Client: This site mixes positive and negative charges with oily patches, so a binder must cover the oily parts without leaving charges unpartnered. The target is an OmpR/PhoB-type domain-containing protein from unclassified Candidatus Peregrinibacteria, and the binder is an antibody Fv.

Target: MIATHQATPKEFLIKNVRAASPPASRVEANTFTVECGHLKIDMLTRRFFVGSNFIFLRNKEFSLITYFVKNIGRVVSRTQILEEVWDRNIFCPTNTVDVHVSSLRRKIKKHLKHDLIKTVHCVGYIFEI

Starting binder: VH: EVQLQESGPSLVKPSQTLSLTCSVTGDSVTSGTSNWIRKFPGNKLEYMGYISYKGRIYYNPSLESRISITRDTSKNQYYLQLNSVTTEDTATYFCARDTRKGPFVYWGQGTTLTVSS VL: QAVVTQESALTTSPGETVTLTCRSSTGAIGGGLIANWVQEKPDHLFTGLIGGTNKRIPGVPARFSGSLIGDKAALTITGAQTEDEAIYFCALLDDDDYVFGGGTKLTVL

Structure prediction before any mutation:
């Protein structure tokens, strides 16, 4: 039994590790929980669910699915994914994106038989429900 | 020519807070990712964390409870704060910057910090 | 956290080809594990050499190259020069974090 608002040290730890001020235009109510088909993303706790099943995601996998949901129905290139999710001004081989997408697909397929992340050959990826 | 220079105290007592500054010339702190790295006696390197060109922060989990990385774009500087230091924090501290062409392209000279009573 | 292993020391001669390796305790390097190489010369003179496992940073002499050999990353110096005497660190990127190897001291006699 734990009240969600007077919540765990985890919520305080997330808040306390921010070093830069968030933009004033941050959408607070819409960014805590995002539901998309069978997917649920809890932005506050950084938890990901397929149906009722909690799925552990590595930091980049969580950022990646969040980016895909944000861009639902749009083709995003491997370069765009590197710029936005791998927020380092580099240089990472684009196949690191492919490795993370593969891992994310595998984790979702354990609980949902439909492919949500589709490869667009020589271009990138598209996320569709 | 891009140059980085670390500055701060050379001696800090246990339990105090270490504060270091990296001054950047020849490039903007917002044009690339800014890193902190330290080298312990015995030549072991430890990655401490970054502030990205967009302002996103990452900290090494082993330091997460004690570390803060910030920047001041008007002064073209970025900063390291390490709280509650112990003698195990004795090291040479480096700032290093990525470019779009690769990681750790530019480094400062390093500043040696001793934590001692 | 991974343990990144490098040779502690290697010796070569001017004009010879030498290969330094980098191994991760957590698995094969490539794809999600990205190797980067940094050179340290005396008095803490650090510079980046290789990013993205095999991408030479501009300004780095062409004799330096990065590659994968089996499960390991490799830094090859083709035609070593006396000024290449230095310590070479592998910086392994996994997710957002770097883990440095212990460094390889290269002696050029």
């Amino acid at each position: 039994m734990i009240a969600t608002h007077q919540a765990t040290p985890k919520e305080f730890l997330i808040k306390n590790v921010r070093a830069a001020s968030p933009p004033a235009s941050r959408v607070e109510a819409n960014t805590f929980t995002v539901e998309c088909g069978h997917l649920k993303i809890d932005m506050l706790t950084r938890r990901f669910f397929v149906g009722s099943n909690f799925i552990f995601l590595r930091n980049k996998e969580f950022s990646l699915i969040t980016y895909f949901v944000k861009n639902i129905g749009r083709v995003v290139s491997r370069t765009q994914i590197l710029e936005e999710v791998w927020d380092r001004n580099i240089f990472c081989p684009t196949n690191t994106v492919d490795v993370h997408v593969s891992s994310l697909r595998r984790k979702i397929k354990k609980h949902l038989k439909h492919d949500l992340i589709k490869t667009v050959h020589c271009v990138g990826y598209i996320f569709e429900i | 020519e891009v140059q980085l220079q670390e500055s701060g105290p050379s001696l800090v007592k246990p339990s105090q807070t270490l504060s270091l500054t990296c001054s950047v010339t020849g490039d903007s702190v917002t044009s690339g990712t800014s890193n902190w790295i330290r080298k312990f006696p015995g030549n072991k390197l430890e990655y401490m964390g970054y502030i990205s060109y967009k302002g996103r922060i990452y900290y090494n989990p082993s330091l997460e409870s004690r570390i803060s990385i910030t920047r001041d774009t008007s002064k073209n500087q970025y900063y390291l704060q390490l709280n509650s230091v112990t003698t195990e924090d004795t090291a040479t501290y480096f700032c290093a910057r990525d470019t779009r062409k690769g990681p750790f392209v530019y480094w400062g000279q390093g500043t040696t910090l001793t934590v001692s009573s | 956290q991974a343990v990144v292993t490098q040779e502690s020391a290697l010796t070569t001669s001017p004009g010879e080809t030498v290969t330094l390796t980098c191994r991760s305790s957590t698995g094969a390097i490539g794809g999600g594990l990205i190797a980067n190489w940094v050179q340290e010369k005396p008095d803490h003179l650090f510079t980046g050499l290789i990013g993205g496992t095999n991408k030479r940073i501009p300004g780095v002499p062409a004799r330096f190259s990065g590659s994968l050999i089996g499960d390991k990353a490799a830094l090859t110096i083709t035609g070593a020069q006396t000024e290449d005497e230095a310590i070479y660190f592998c910086a392994l990127l996994d997710d957002d974090d770097y883990v440095f190897g212990g460094g390889t001291k290269l002696t050029v006699l």

Consultant: Every structure and binding effect here is computed, not measured. Numbering runs sequentially along each chain. Binder residues carry HC or LC, for heavy or light chain, and unmarked residues are the target's.

Client: Do HC Y50N and HC R100K make it a weaker binder?

Consultant: No, predicted binding is about unchanged. HC position 50 stops packing on R88, and HC position 100 trades a salt bridge with E83 for a spot near the like-charged R88. A new hydrogen bond from HC R56 to the V85 backbone may compensate. The start remains our working design.

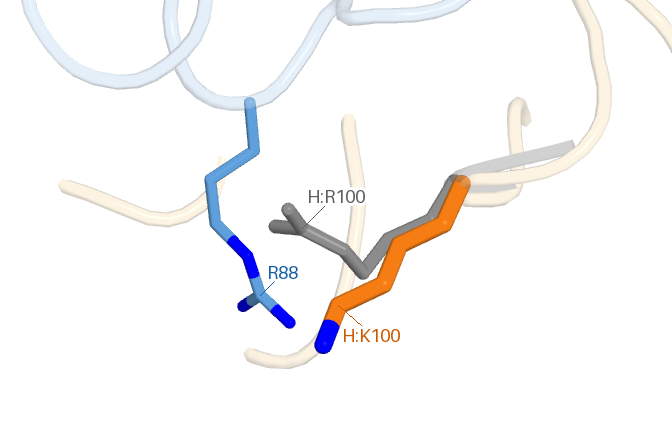
HC R100K near R88, with the old binder overlaid on the new pose, the old side chain gray, the new orange and the target blue. Here and below, any dashes link polar atoms that lie close in one sampled model; a bond that most other predictions lack is treated as absent in the text.

Client: Do HC R100T and LC G52Y reduce affinity?

Consultant: Yes, predicted affinity falls sharply, and no reliable pose emerges. Threonine cannot form the salt bridge to E83, and tyrosine may crowd F91 and P93, which LC G52 only grazes. Either could be responsible, and neither is kept.

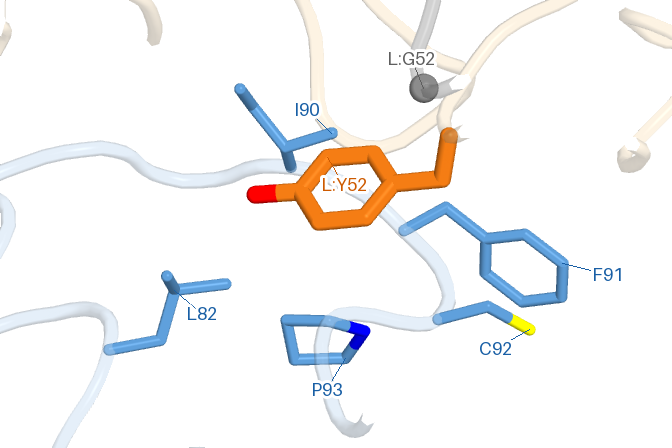
LC G52Y with L82, I90, F91, C92 and P93.

Client: Is LC G32M with LC I57V a gain or a loss?

Consultant: A large predicted gain. In CDR-L1, glycine hardly reaches V99 and H100, whereas methionine packs against both and R58. The pose shifts, adding hydrogen bonds from the LC G30 backbone to N95 and from LC K55 to the F91 backbone. LC position 57 has no lasting contact either way, so I suspect the methionine filling space, though it is not isolated. This becomes the working design.

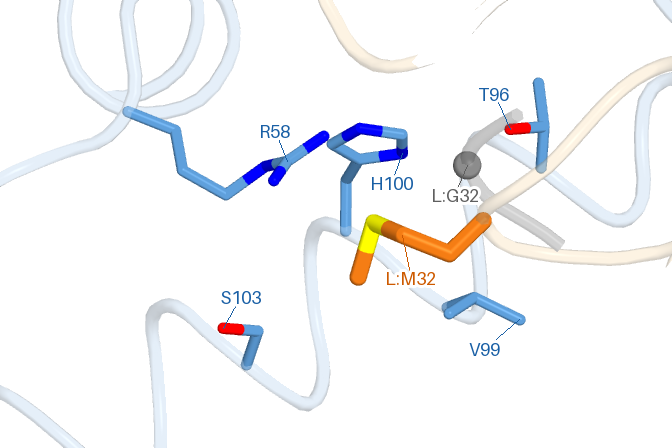
LC G32M with R58, T96, V99, H100 and S103.

Client: Do LC G51D and LC D94L weaken binding?

Consultant: Yes, greatly, in the prediction. In CDR-L3, mere packing replaces LC D94's salt bridge with R58. The new framework aspartate brings a charge beside the largely nonpolar F91, C92 and P93, and HC P103 loses F91. Both swaps look costly, and we drop them.

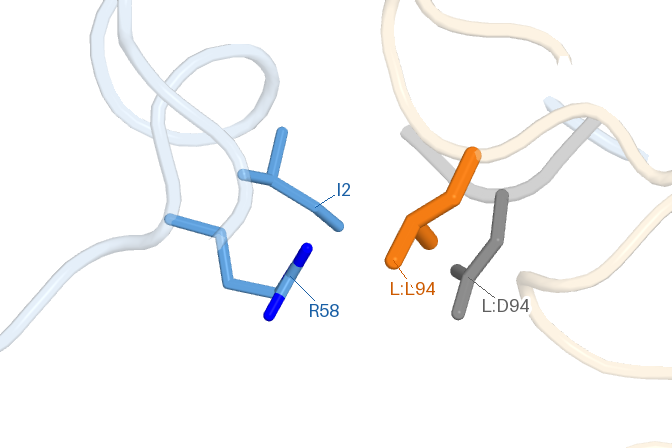
LC D94L with I2 and R58.

Client: Does LC L93I lower affinity?

Consultant: Yes, predicted affinity decreases. Leucine skims F91 and C92, while isoleucine only skims R88. Branching nearer the backbone may reshape CDR-L3, since the pose moves and HC P103 and LC K55 lose their contacts with F91. Leucine stays.

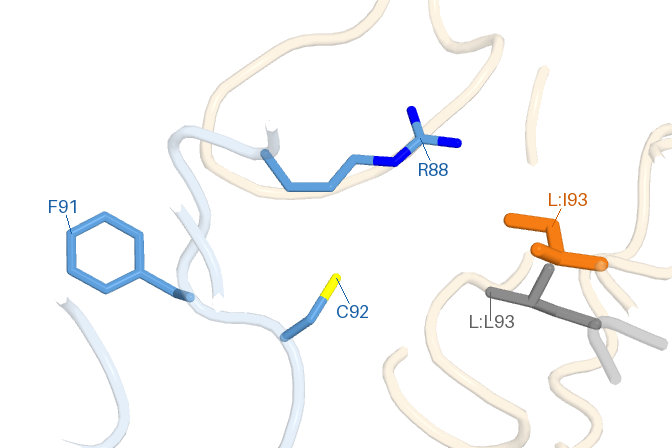
LC L93I with R88, F91 and C92.

Client: Is LC D96L a gain or a loss, in your view?

Consultant: A predicted gain. Aspartate's hydrogen bond to N59 and salt bridge with K60 give way to leucine packing on N59, and HC R56 no longer sits near the like-charged K60. Perhaps the polar contacts barely repay the cost of stripping water from aspartate. The swap joins the working design.

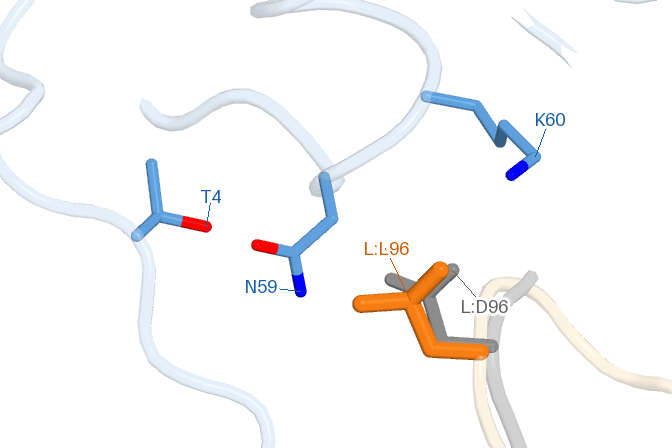
LC D96L with T4, N59 and K60.

Client: Do LC G31S and LC I34P make binding weaker?

Consultant: Yes, far weaker as modelled, with no dependable pose. LC G31 bonds to T96 through its backbone, and LC I34 rests on C92 and P93. Replacing glycine or adding proline restricts the backbone, so either could distort CDR-L1. We keep neither.

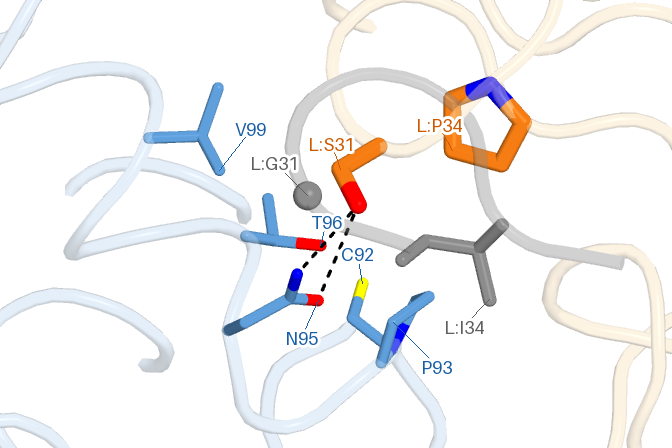
LC G31S and LC I34P with C92, P93, N95, T96 and V99.

Client: Do HC R100Q and LC M32L reduce affinity?

Consultant: Yes, the computed drop is large. HC R100, which now packs on I90, becomes a glutamine that just brushes N89 and F91. Leucine keeps methionine's partners, but the backbones of LC G30 and LC G31 lose their hydrogen bonds. Its branched shape may displace the loop, though the swaps cannot be separated. Both are discarded.

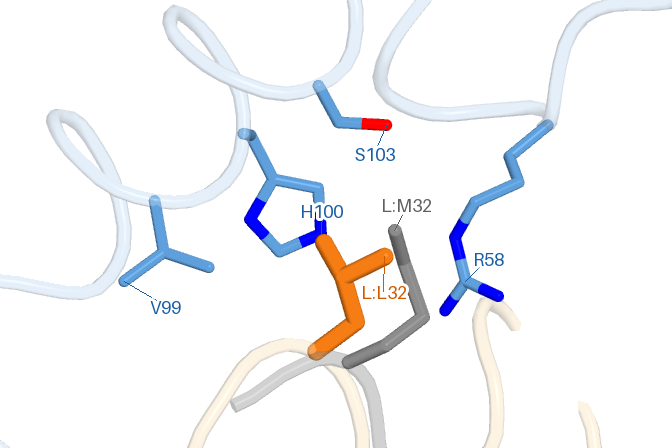
LC M32L with R58, V99, H100 and S103, the old binder overlaid on the new pose.

Client: Is LC M32R with LC D97L a gain or a loss?

Consultant: A large predicted loss. Arginine keeps H100 but gives up packing on V99 and R58, and puts its positive charge beside R58. Repulsion is plausible, although LC position 97, with no stable contact before or after, could affect loop shape. The working design stands.

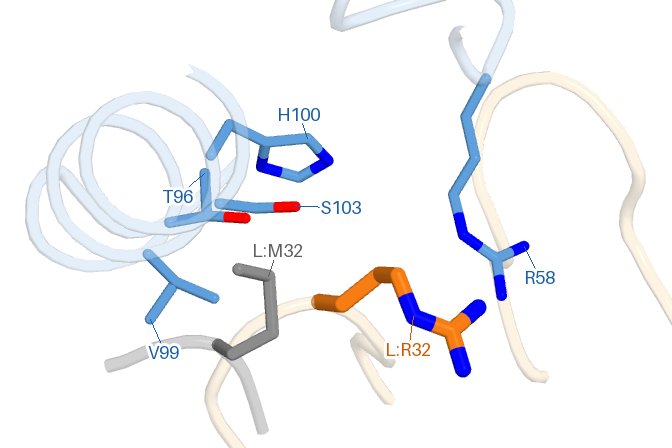
LC M32R with R58, T96, V99, H100 and S103.

Client: Do HC K101L and HC G102Y weaken the binder?

Consultant: No, modelled binding is much the same. Both CDR-H3 positions only graze F91 before and after, with leucine also brushing I90. The added nonpolar bulk apparently finds little to grip, and we leave it out.

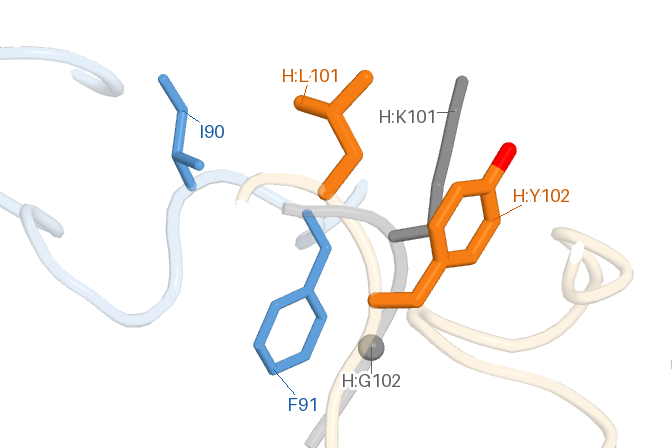
HC K101L and HC G102Y with I90 and F91.

Client: With LC L96 in place, does LC L93I reduce affinity?

Consultant: Yes, steeply, by prediction. Leucine now packs on N89, while isoleucine holds no contact, and the CDR-L1 backbone bonds to N95 and T96 disappear. The swap fares poorly in both settings, suggesting that shape matters here beyond oiliness. We retain leucine.

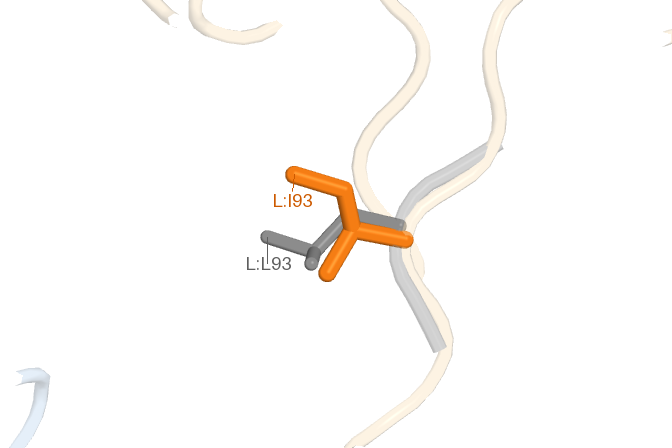
LC L93I, with the old binder overlaid on the new pose and no target residue near enough to draw.

Client: Is HC S52D with LC N54S a gain or a loss?

Consultant: A predicted gain, which the swapped residues' own contacts do not explain. Neither original residue holds the target, nor does the new serine, and the CDR-H2 aspartate lands near the like-charged D87. The benefit may come from the shifted pose, where HC T33 hydrogen-bonds to R88 and LC L93 packs on F91. Both swaps enter the working design.

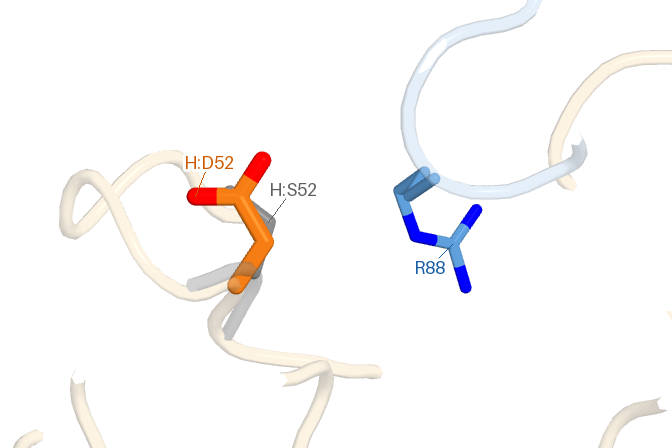
HC S52D near R88, the old binder overlaid on the new pose.

Client: Do HC I57M and HC Y59I make binding weaker?

Consultant: No, it is predicted to stay about level. Neither position has a firm contact beforehand, and afterward methionine merely brushes I14. They seem peripheral, and are not carried forward.

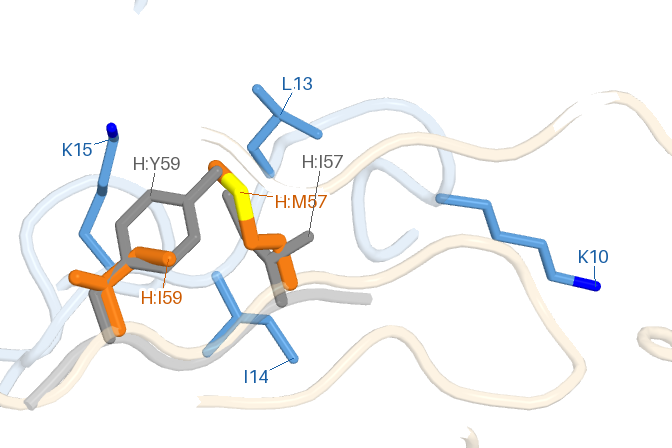
HC I57M and HC Y59I with K10, L13, I14 and K15.

Client: Does HC R100L reduce affinity?

Consultant: No, predicted affinity is steady. Arginine's packing on I90 becomes a light touch on I90 and F91. LC L93 loses its packing, while HC D52 gains some on R88. The positive charge thus seems dispensable in this design, but with no improvement, arginine stays.

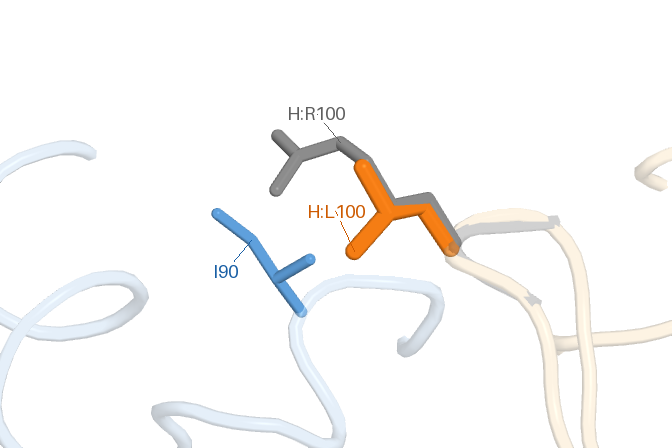
HC R100L near I90, the old binder overlaid on the new pose.

Client: Is HC Y50K with HC G102A a gain or a loss?

Consultant: A large loss, as computed. Tyrosine's packing on R88 vanishes, as do R88's hydrogen bond with HC T33 and salt bridge with HC D98. Alanine grazes F91 just as glycine does. Earlier pairs tolerate HC N50 and HC Y102, so I suspect lysine's charge near R88, without proof. Neither is kept.

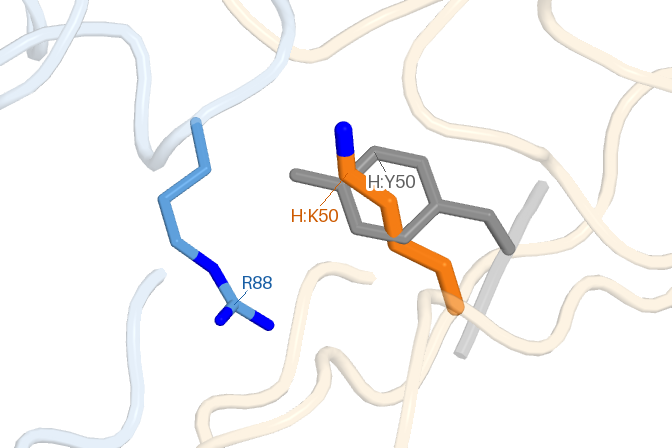
HC Y50K near R88.

Client: Does HC D98E weaken binding?

Consultant: No, the prediction hardly moves. The longer glutamate loses the salt bridge and only skims R88, N89 and F91. That bridge may add little, or keeping a negative charge nearby may suffice. Aspartate remains.

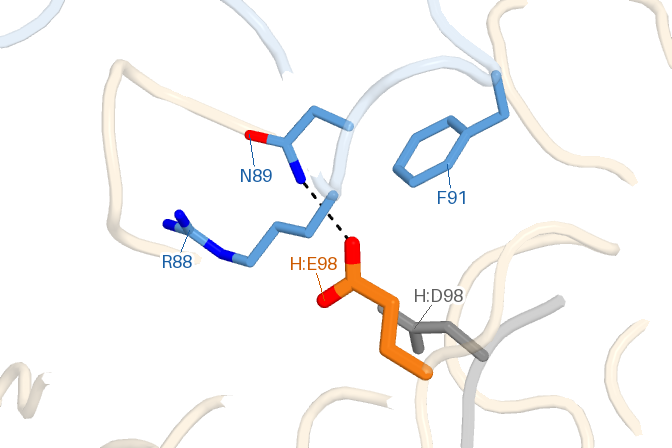
HC D98E with R88, N89 and F91.

Client: Do HC R100L and LC D95Q reduce affinity?

Consultant: Yes, predicted affinity drops heavily. HC L100 again touches I90 and F91 only lightly, and is neutral alone, which points to LC D95Q. Glutamine keeps the hydrogen bonds to the N59 and K60 backbone and adds one to H100, but LC M32 loses R58. A negative charge between R58 and K60 probably matters more than the extra bond. We decline the pair.

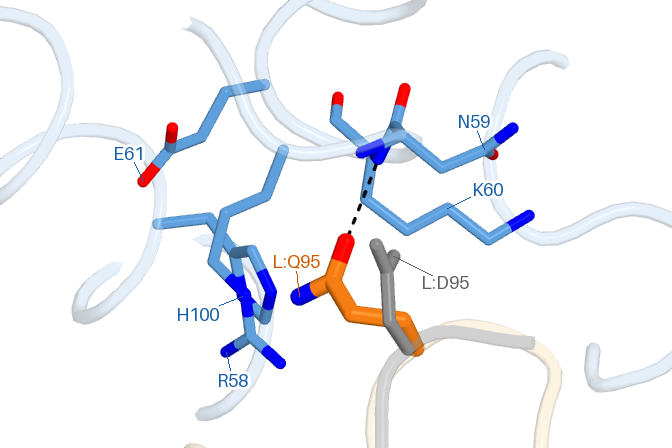
LC D95Q with R58, N59, K60, E61 and H100.

Client: Which design is best overall?

Consultant: The one carrying HC S52D, LC G32M, LC N54S, LC I57V and LC D96L. It is predicted to bind far better than the start, with a confidently modelled interface.

Final binder: VH: EVQLQESGPSLVKPSQTLSLTCSVTGDSVTSGTSNWIRKFPGNKLEYMGYIDYKGRIYYNPSLESRISITRDTSKNQYYLQLNSVTTEDTATYFCARDTRKGPFVYWGQGTTLTVSS VL: QAVVTQESALTTSPGETVTLTCRSSTGAIGGMLIANWVQEKPDHLFTGLIGGTSKRVPGVPARFSGSLIGDKAALTITGAQTEDEAIYFCALLDDLDYVFGGGTKLTVL

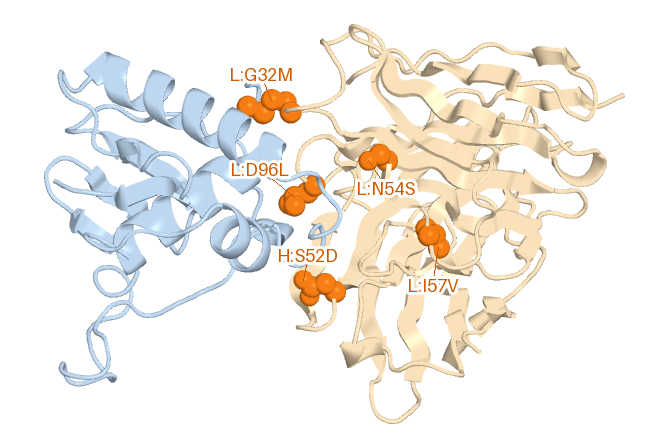
The whole final complex, with the target pale blue, the binder pale orange and side chains that differ from the start as orange spheres.

Client: What does this target want from a binder?

Consultant: Around R58, N59 and K60, the predictions favor aspartates at LC positions 94 and 95, but leucine at LC position 96. Against R58, V99 and H100 they favor flexible, uncharged LC M32, with LC G30 and LC G31 bonding through their backbones to N95 and T96.

On the loop from D87 to P93, they favor nonpolar packing from LC L93, LC I34 and HC P103. HC Y53 and HC R56 meet D87, while HC T33, HC Y50 and HC D98 surround R88. HC positions 57, 59, 101 and 102 look more forgiving.

They disfavor isoleucine at LC position 93 and, judging from paired swaps, new positive charges facing R58 or R88, a stiffened CDR-L1, and bulk or charge at LC positions 51 and 52.